The starting design is an 83-residue helical minibinder that sits with its second, third and fourth helices against a bacterial DUF2384 domain-containing protein.

Target sequence: MSSQVIREILEGKKRPENYELMALTRKGLQKSAVVDVARAFGMSGEEFCRLLPISWRTIQRYQADRLMDSHLTDHLVRLVMIFAQVVDVFGTPEDAAGWLKTPILALGSAQPIEFLDTNAGIQIVKTILLRIEHGVFS

Starting binder sequence: RPSREEIEEFIEAIKRAARSPNPERIAEEVLREIPEGARRAKRVVAVAFMEGEGGEEFLRSMLEKLSEEELRELIRKLERAVR

Computed backbone of the complex, before any changes:
């Protein structure tokens, strides 16, 4: 059930409200959600976990039904939500993943994906998305 | 859909615009001329002016999704704005 919700959000088919996000975060998600989100980003589990406060090795040792704590779940949910915003701008998950790996001048030719490990970096990427969506360059 | 030649022509027009004294003015001028509902064309222009070194592959994938007419119109708008 929770894994289906995450996949729907990543595909741009669902726009969760804040109470729903809070409930998911407090309940926790299974490690399959990490795999699903990594796949949407077009990354291996090892690459993707560099954006999270947990190693891929540690996540792999979780039993399938173990729920991640609220801290880790909150990080994962933030990544899901920024991905959904990119899908909103570019139309498909495939294009969203492609853009996240595209060097951007304003980032010193770094990829937006490299900034998603911190909340400040996520906010920087959101600003760039708004410029693209509204055609603003200043 | 757009030919390889038309895609390369757009890429070269973007490079010329990027080398001009005020690339931001050129981007804004081109975006103003794109119809409000032509979201894909607007995104192409935005990405084209914002991508850094090595970002050409994503731009090419976006260009392939435009109609031939849309791409030709973007090229003309870019060339006018660069003058």
């Amino acid at each position: 059930m929770s894994s289906q919700v995450i996949r729907e959000i990543l595909e741009g088919k669902k726009r969760p409200e804040n109470y729903e996000l809070m409930a998911l975060t407090r309940k926790g998600l299974q490690k399959s959600a990490v795999v699903d989100v990594a796949r949407a980003f077009g990354m291996s589990g090892e690459e993707f976990c560099r954006l999270l406060p947990i190693s891929w090795r540690t996540i792999q040792r979780y039993q399938a039904d173990r729920l991640m704590d609220s801290h880790l779940t909150d990080h994962l949910v933030r990544l899901v939500m920024i991905f959904a915003q990119v899908v909103d701008v570019f139309g498909t998950p495939e294009d969203a993943a492609g853009w996240l790996k595209t060097p951007i001048l304003a980032l010193g030719s770094a990829q937006p994906i490299e900034f998603l490990d911190t909340n400040a970096g996520i906010q920087i990427v959101k600003t760039i998305l708004l410029r693209i969506e509204h055609g603003v360059f200043s | 859909r757009p030919s390889r030649e038309e895609i390369e022509e757009f890429i070269e027009a973007i490079k010329r615009a990027a080398r001009s004294p005020n690339p931001e003015r050129i981007a804004e001028e081109v975006l103003r001329e794109i119809p409000e509902g032509a979201r894909r064309a607007k995104r192409v222009v935005a990405v084209a002016f914002m991508e850094g070194e090595g970002g050409e592959e994503f731009l090419r994938s976006m260009l392939e999704k435009l109609s031939e007419e849309e791409l030709r119109e973007l090229i003309r708008k870019l060339e006018r704005a660069v003058r």

Binder residues E24, A27, L31, A46, F49 and M50 gather around F137, in a target loop. Binder V47, F58 and M62 meet target F90, while binder K65 forms a salt bridge with target D95. The structures and outcomes here come from computation, not measurement. Each variant is made from the best design so far, called the incumbent, and compared with it.

## Variant 1: M50F

Q: M50, on helix 3, touches target R131, I132 and F137 and shares a backbone hydrogen bond with L105. Is M50F predicted to bind better than, worse than or the same as the incumbent?

A: Far worse, so the starting design stays. No reliable pose emerges. A rigid ring probably cannot fit where flexible methionine does.

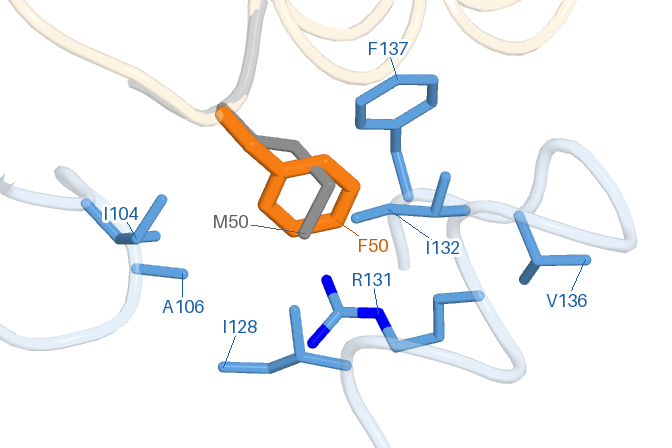
M50F near target R131, I132 and F137, with the old side chain gray, the new one orange and target residues blue. In every panel, a dashed line is a polar contact in that particular model; the text follows the consensus of the predictions, so the two can differ.

## Variant 2: F58R

Q: F58, on helix 4, lies against target F90, D95, G98, W99 and T102. Where does F58R stand relative to the incumbent in predicted binding?

A: Far behind, with no dependable placement. Arginine likely forces a charge into a largely nonpolar patch suited to phenylalanine.

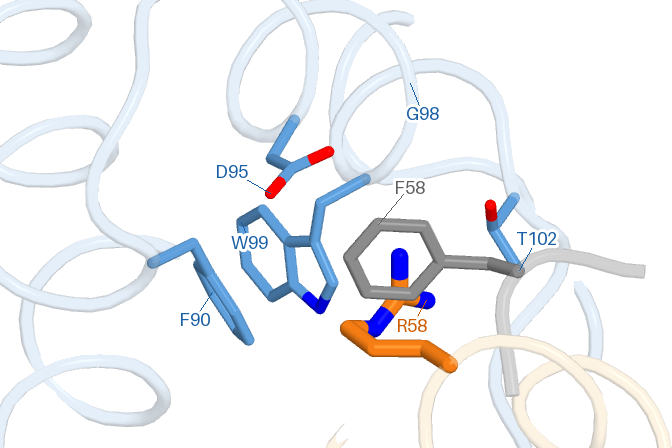
F58R among target F90, D95, G98, W99 and T102.

## Variant 3: R43K, F49M

Q: On helix 3, R43 touches target V89 and I132 and hydrogen-bonds to the V89 backbone, while binder F49 touches target F137. Would R43K with F49M compromise the predicted hold?

A: Unlikely; it stays about the same, and the edits are not kept. Both replacements reproduce the old contacts, probably because lysine remains long and positive and methionine remains hydrophobic.

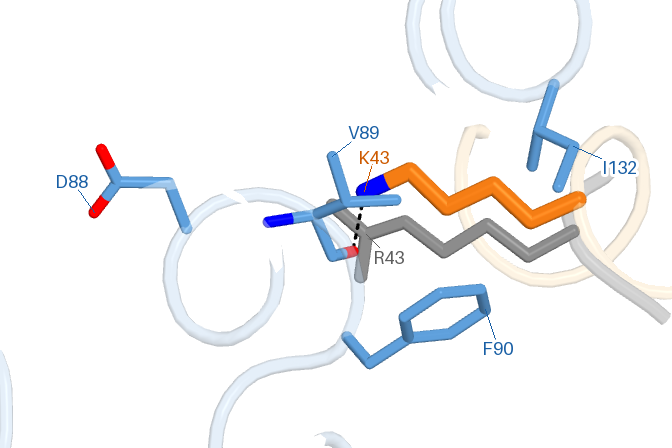
R43K beside target D88, V89, F90 and I132.

## Variant 4: E24R, M50I, G52E, F58S

Q: Binder E24 and M50 touch target F137, loop residue G52 bonds to the target P103 backbone, and F58 covers the patch around target W99. What is the expected binding outcome of these edits?

A: Greatly diminished binding, with no convincing pose. Losing the F58 ring is a plausible cause, though no edit is isolated.

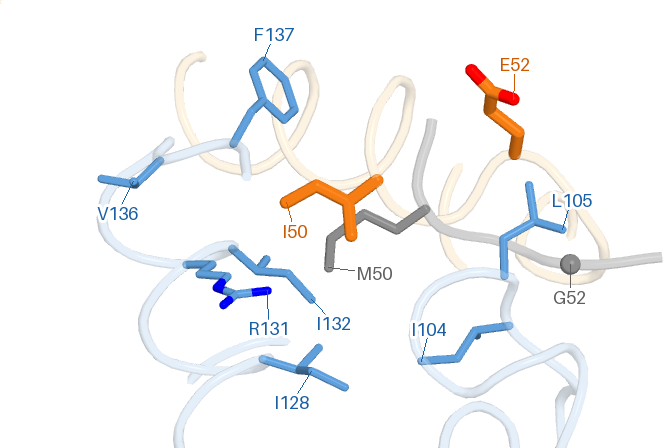
M50I and G52E near target I104, L105, I132 and F137.

## Variant 5: E24R, A27K, E28L, E51D

Q: On helix 2, E24 and A27 rest on target F137 and E28 grazes it. E51, on helix 3, skims target T102 through L105. Is the edited binder predicted to be weaker or stronger?

A: Much weaker, and its placement is uncertain. Long, positive side chains may crowd target F137, but any of the edits could contribute.

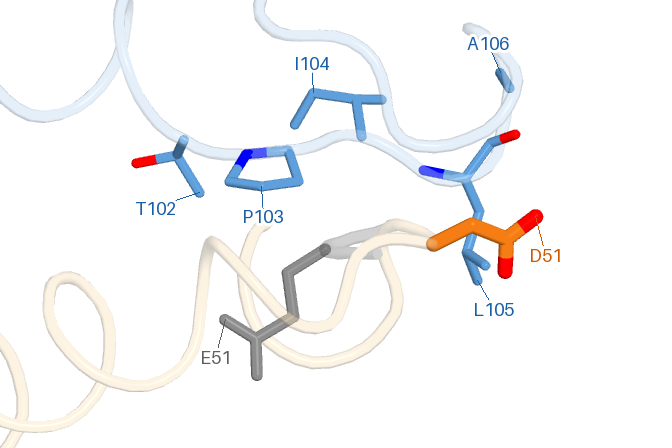
E51D near target T102 through A106, with the variant overlaid on the earlier pose.

## Variant 6: E6V

Q: E6, on helix 1, makes no consistent target contact. Is it correct to say that E6V outperforms the incumbent in predicted binding?

A: Yes, and it becomes the incumbent. V6 makes no consistent contact either, although binder R43 now reaches target E133. The contacts do not clearly explain the gain.

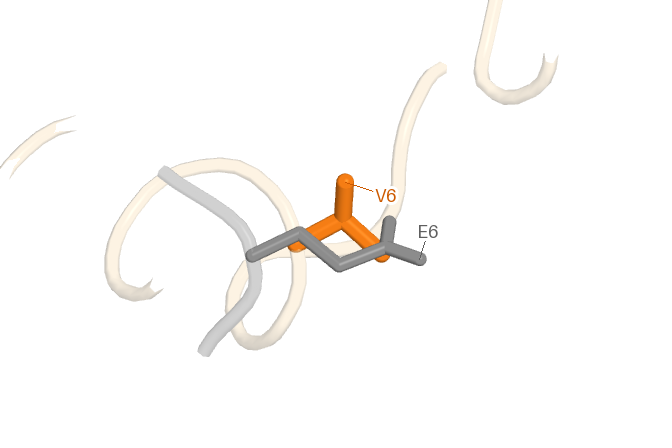
E6V, with no target residue close enough to draw.

## Variant 7: E28V, K65V

Q: In the incumbent, E28 hydrogen-bonds to the backbone of target F137, and K65, on helix 4, pairs with target D95. Is predicted binding better, worse or the same with valine at both positions?

A: Far worse, with no trustworthy pose. A valine side chain can make neither polar interaction, and either loss could be responsible.

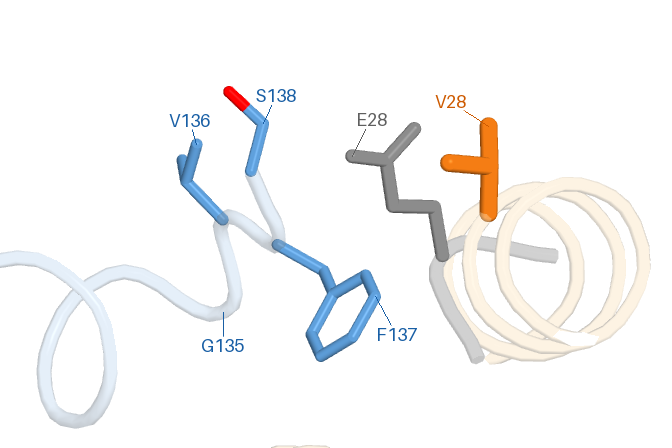
E28V beside target G135 through S138.

## Variant 8: I26V, E51S

Q: I26, on helix 2, has no lasting target contact, and E51 only brushes target T102 through L105. Where does this variant stand against the incumbent in modelled binding?

A: Ahead, so both edits carry forward. S51 hydrogen-bonds to the target P103 backbone as binder G52 loses its bond there, and binder A46 regains contact with target F137. Small, polar serine may suit the loop's edge, though I26V could also contribute.

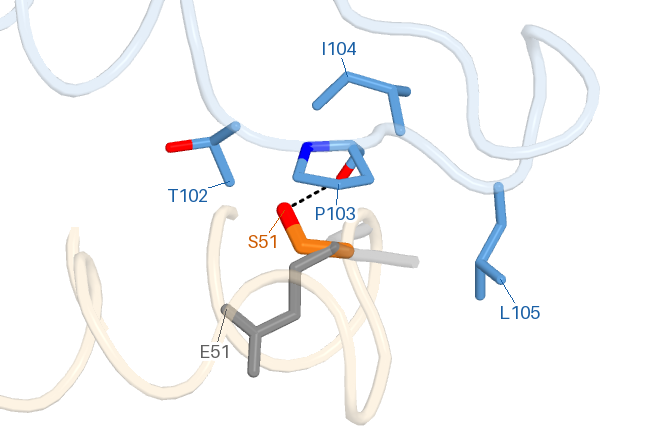
E51S beside target T102 through L105.

## Variant 9: E28W, R43I

Q: E28 now grazes target G135 and F137. Binder R43 touches target V89, F90 and E133 and bonds to the V89 backbone. Would E28W with R43I loosen the predicted hold?

A: Unlikely; it stays about level, and the incumbent remains. W28 finds no stable contact, while I43 meets target V89, F90 and I132. A new salt bridge from binder R39 to target E133 may offset the lost hydrogen bonds of binder R43 and S51 and the lost packing of E24.

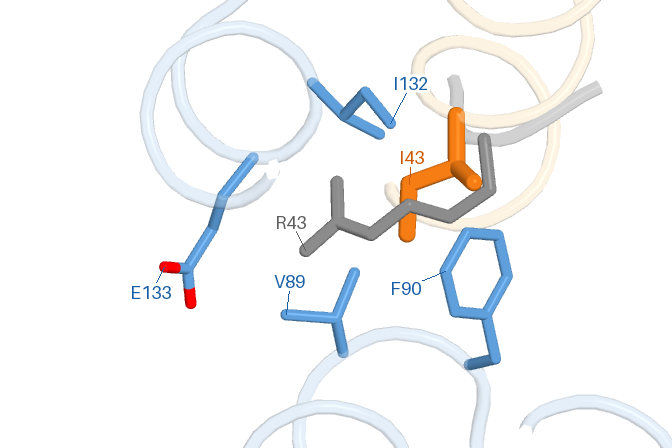
R43I near target V89, F90, I132 and E133.

## Variant 10: A27M, V47A, G52V, K65H

Q: Binder A27 touches target F137, V47 touches target F90, G52 brushes target L105, and K65 pairs with target D95. What binding outcome is expected from these edits?

A: Sharply diminished binding, without a settled pose. Crowding at binder positions 27 and 52, reduced packing at 47 or loss of the salt bridge could each matter.

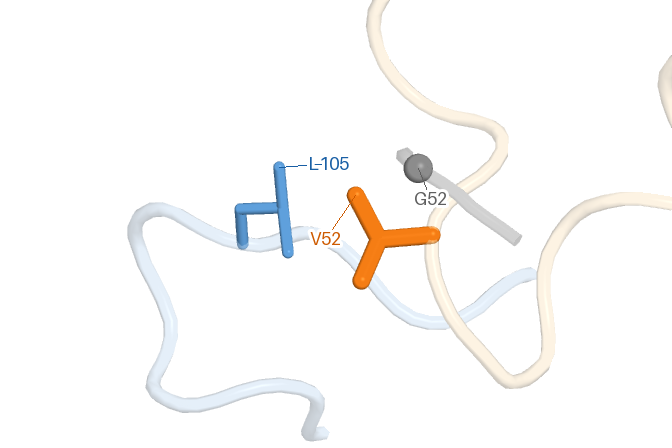
G52V near target L105, with the variant overlaid on the earlier pose.

## Variant 11: R40Y, G52L, G54F, K65N

Q: Binder R40, G52 and G54 lightly touch target D95, L105 and P103, respectively, and K65 supplies the salt bridge. Weaker or stronger: the predicted binding with these edits?

A: Far weaker, and the binder cannot be placed reliably. Bulky replacements for glycine may distort the turn into helix 4, and neutral asparagine cannot form a salt bridge.

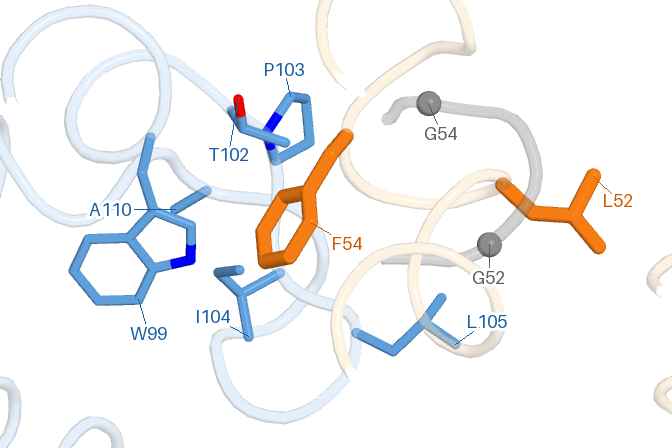
G54F and G52L near target W99, P103 and L105, overlaid on the earlier pose.

## Variant 12: E70Q

Q: E70, on helix 5, has no regular target contact. Is it correct to expect E70Q to outperform the incumbent?

A: No; predicted binding is on par, and the edit is dropped. Q70 also stays out of the interface, so this charge probably matters little.

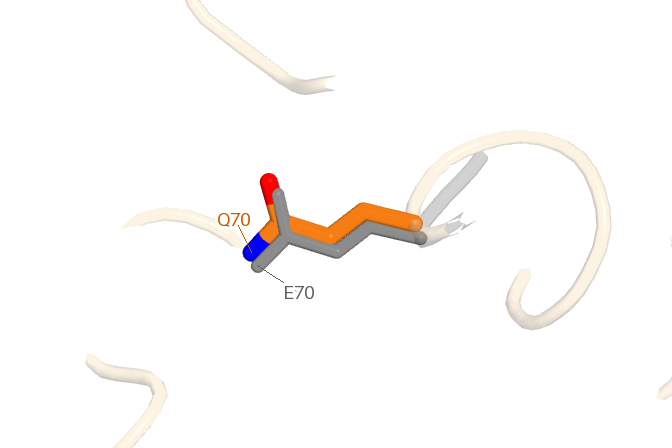
E70Q, with no target residue near enough to show.

## Variant 13: F49E

Q: Binder F49 rests against target F137. Is F49E predicted to bind better than, worse than or the same as the incumbent?

A: Worse. E49 still touches F137, but binder R39 loses a hydrogen bond to the target D88 backbone, and R43 loses contact with target F90. Since methionine is tolerated here, nonpolar character probably matters more than the ring.

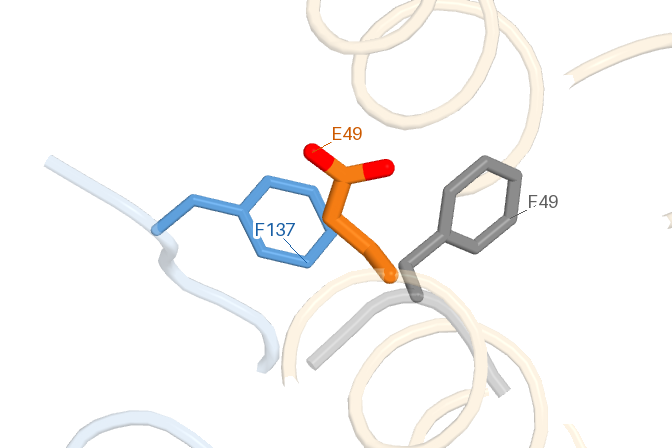
F49E beside target F137.

## Variant 14: A18N, G37E, A46V, M50Q

Q: A18, on helix 1, and loop residue G37 lack consistent target contacts, while binder A46 and M50 both touch target I132 and F137. Where does this variant stand relative to the incumbent in predicted binding?

A: Ahead, and all four edits carry forward. V46 meets target I132, G135 and V136, Q50 keeps methionine's contacts, and N18 and E37 remain outside the interface. Binder L31, K42 and R43 gain target V136, G135 and I132, respectively, although R39 and S51 lose hydrogen bonds and R43 leaves target F90. Valine may fill space that alanine leaves open, but no single edit can be credited.

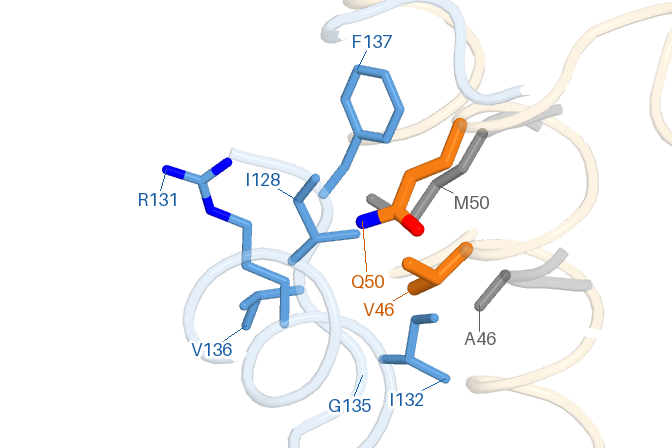
M50Q and A46V near target I132, G135, V136 and F137.

## Variant 15: L31E, G52L, F58V, K65A

Q: L31, on helix 2, touches target V136 and F137. Binder G52 skims target L105, F58 covers the target W99 patch, and K65 pairs with target D95. Would these edits compromise the modelled hold?

A: Yes, severely, leaving no credible pose. Likely contributors include a charge against nonpolar residues, a missing ring and a missing salt bridge.

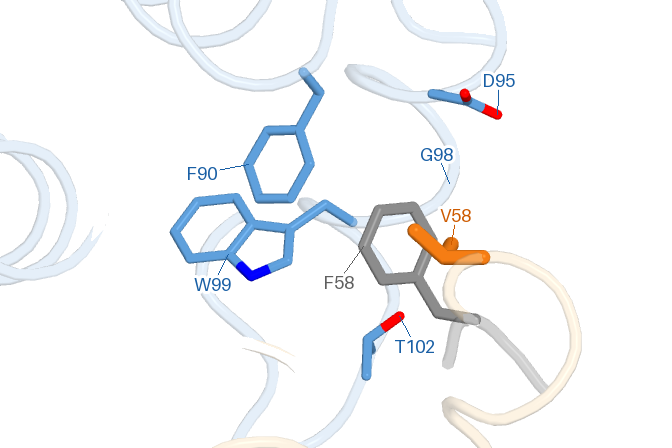
F58V among target F90, D95, G98, W99 and T102.

## Variant 16: R43K, S51E, F58I, M62F

Q: Binder R43 bonds to target V89, S51 brushes target T102 through L105, and F58 and M62 share target F90. What is the expected binding outcome of these edits?

A: Greatly diminished binding. K43 touches target I132 and E133, E51 hydrogen-bonds to target W99 and L105, and F62 meets target V89 and F90. However, I58 keeps only target F90 and W99, binder V47 leaves F90, and the K65 salt bridge disappears. These losses seem to outweigh the new contacts.

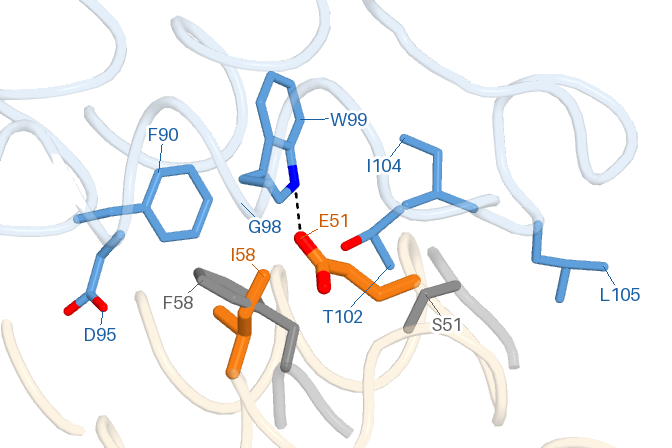
F58I and S51E near target F90, W99, I104 and L105.

## Variant 17: E24M, L31K, R43E, Q50H

Q: Binder E24, L31 and Q50 all touch target F137, while R43 engages target V89 and I132. Is the edited binder predicted to be weaker or stronger?

A: Much weaker, with no clear placement. A ring at position 50 may fit poorly, as in M50F, though the new charge at 31 and the reversed charge at 43 could also hurt.

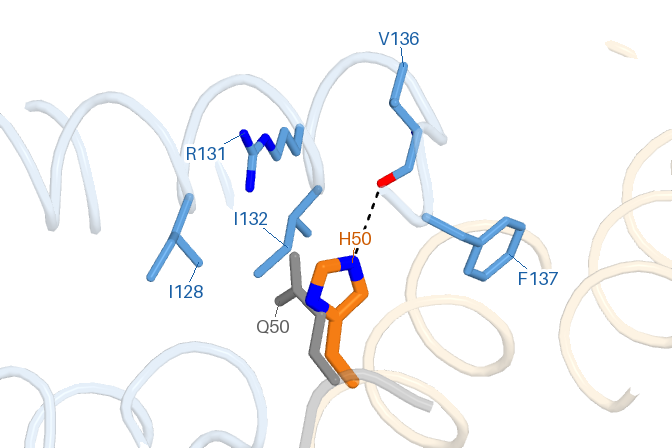
Q50H near target R131, I132 and F137.

## Variant 18: V47A, F58Y

Q: Binder V47 touches target F90 and I132, and F58 touches target F90, D95, G98, W99 and T102. Is it correct to say that V47A with F58Y outperforms the incumbent in predicted binding?

A: No; it underperforms by a wide margin. A47 keeps only target I132, and Y58 keeps target D95, G98 and W99, so both lose F90. Alanine may be too short, and tyrosine's hydroxyl may displace the ring, but the effects are not separated.

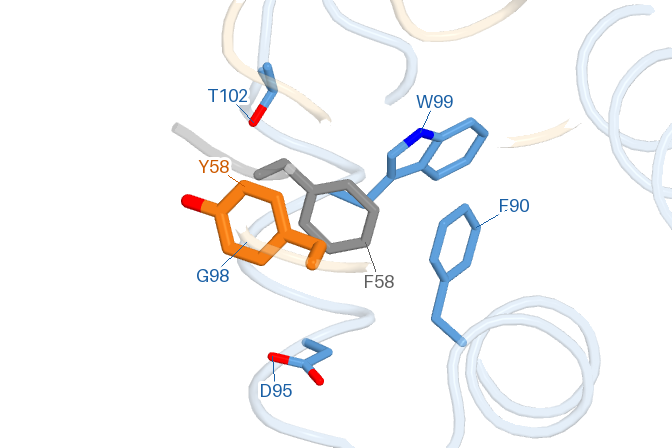
F58Y among target F90, D95, G98, W99 and T102.

## What the target wants

The best design overall is variant 14, which carries E6V, A18N, I26V, G37E, A46V, M50Q and E51S. It is predicted to bind far better than the starting design, with a confidently modelled interface.

Final binder sequence: RPSREVIEEFIEAIKRANRSPNPERVAEEVLREIPEEARRAKRVVVVAFQSGEGGEEFLRSMLEKLSEEELRELIRKLERAVR

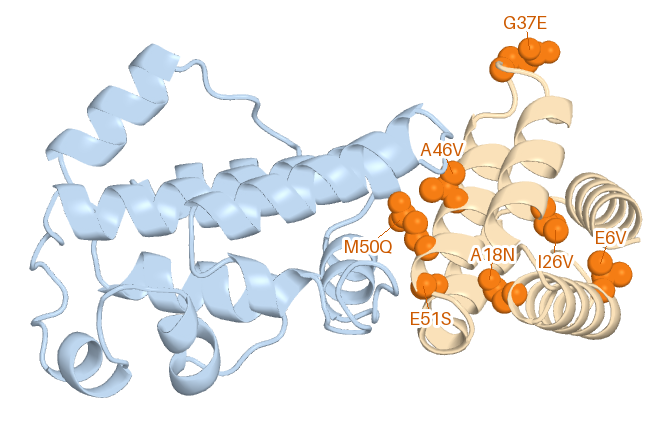
The final complex, with the target pale blue, the binder pale orange and side chains that differ from the start as orange spheres.

The predictions favor a binder that covers two largely hydrophobic areas. Around target F90 and W99, they favor phenylalanine at binder position 58, supported by V47 and M62, with K65 pairing with target D95. Every variant that changes F58, V47 or K65 fares far worse, although only F58R is tested alone.

Around target I132 and F137, they favor small A27 and nonpolar side chains at binder positions 31, 46 and 49. Position 50 appears to need a flexible, unbranched side chain such as methionine or glutamine, with its backbone bonded to target L105. Position 43 tolerates arginine, lysine or isoleucine, and serine at 51 followed by glycine at 52 appears to suit the target's loop.

Single edits argue against phenylalanine at binder position 50, arginine at 58 and glutamate at 49. Combined edits suggest, less firmly, also avoiding a charge at 31, added bulk at 27 or 52, and loss of the K65 salt bridge.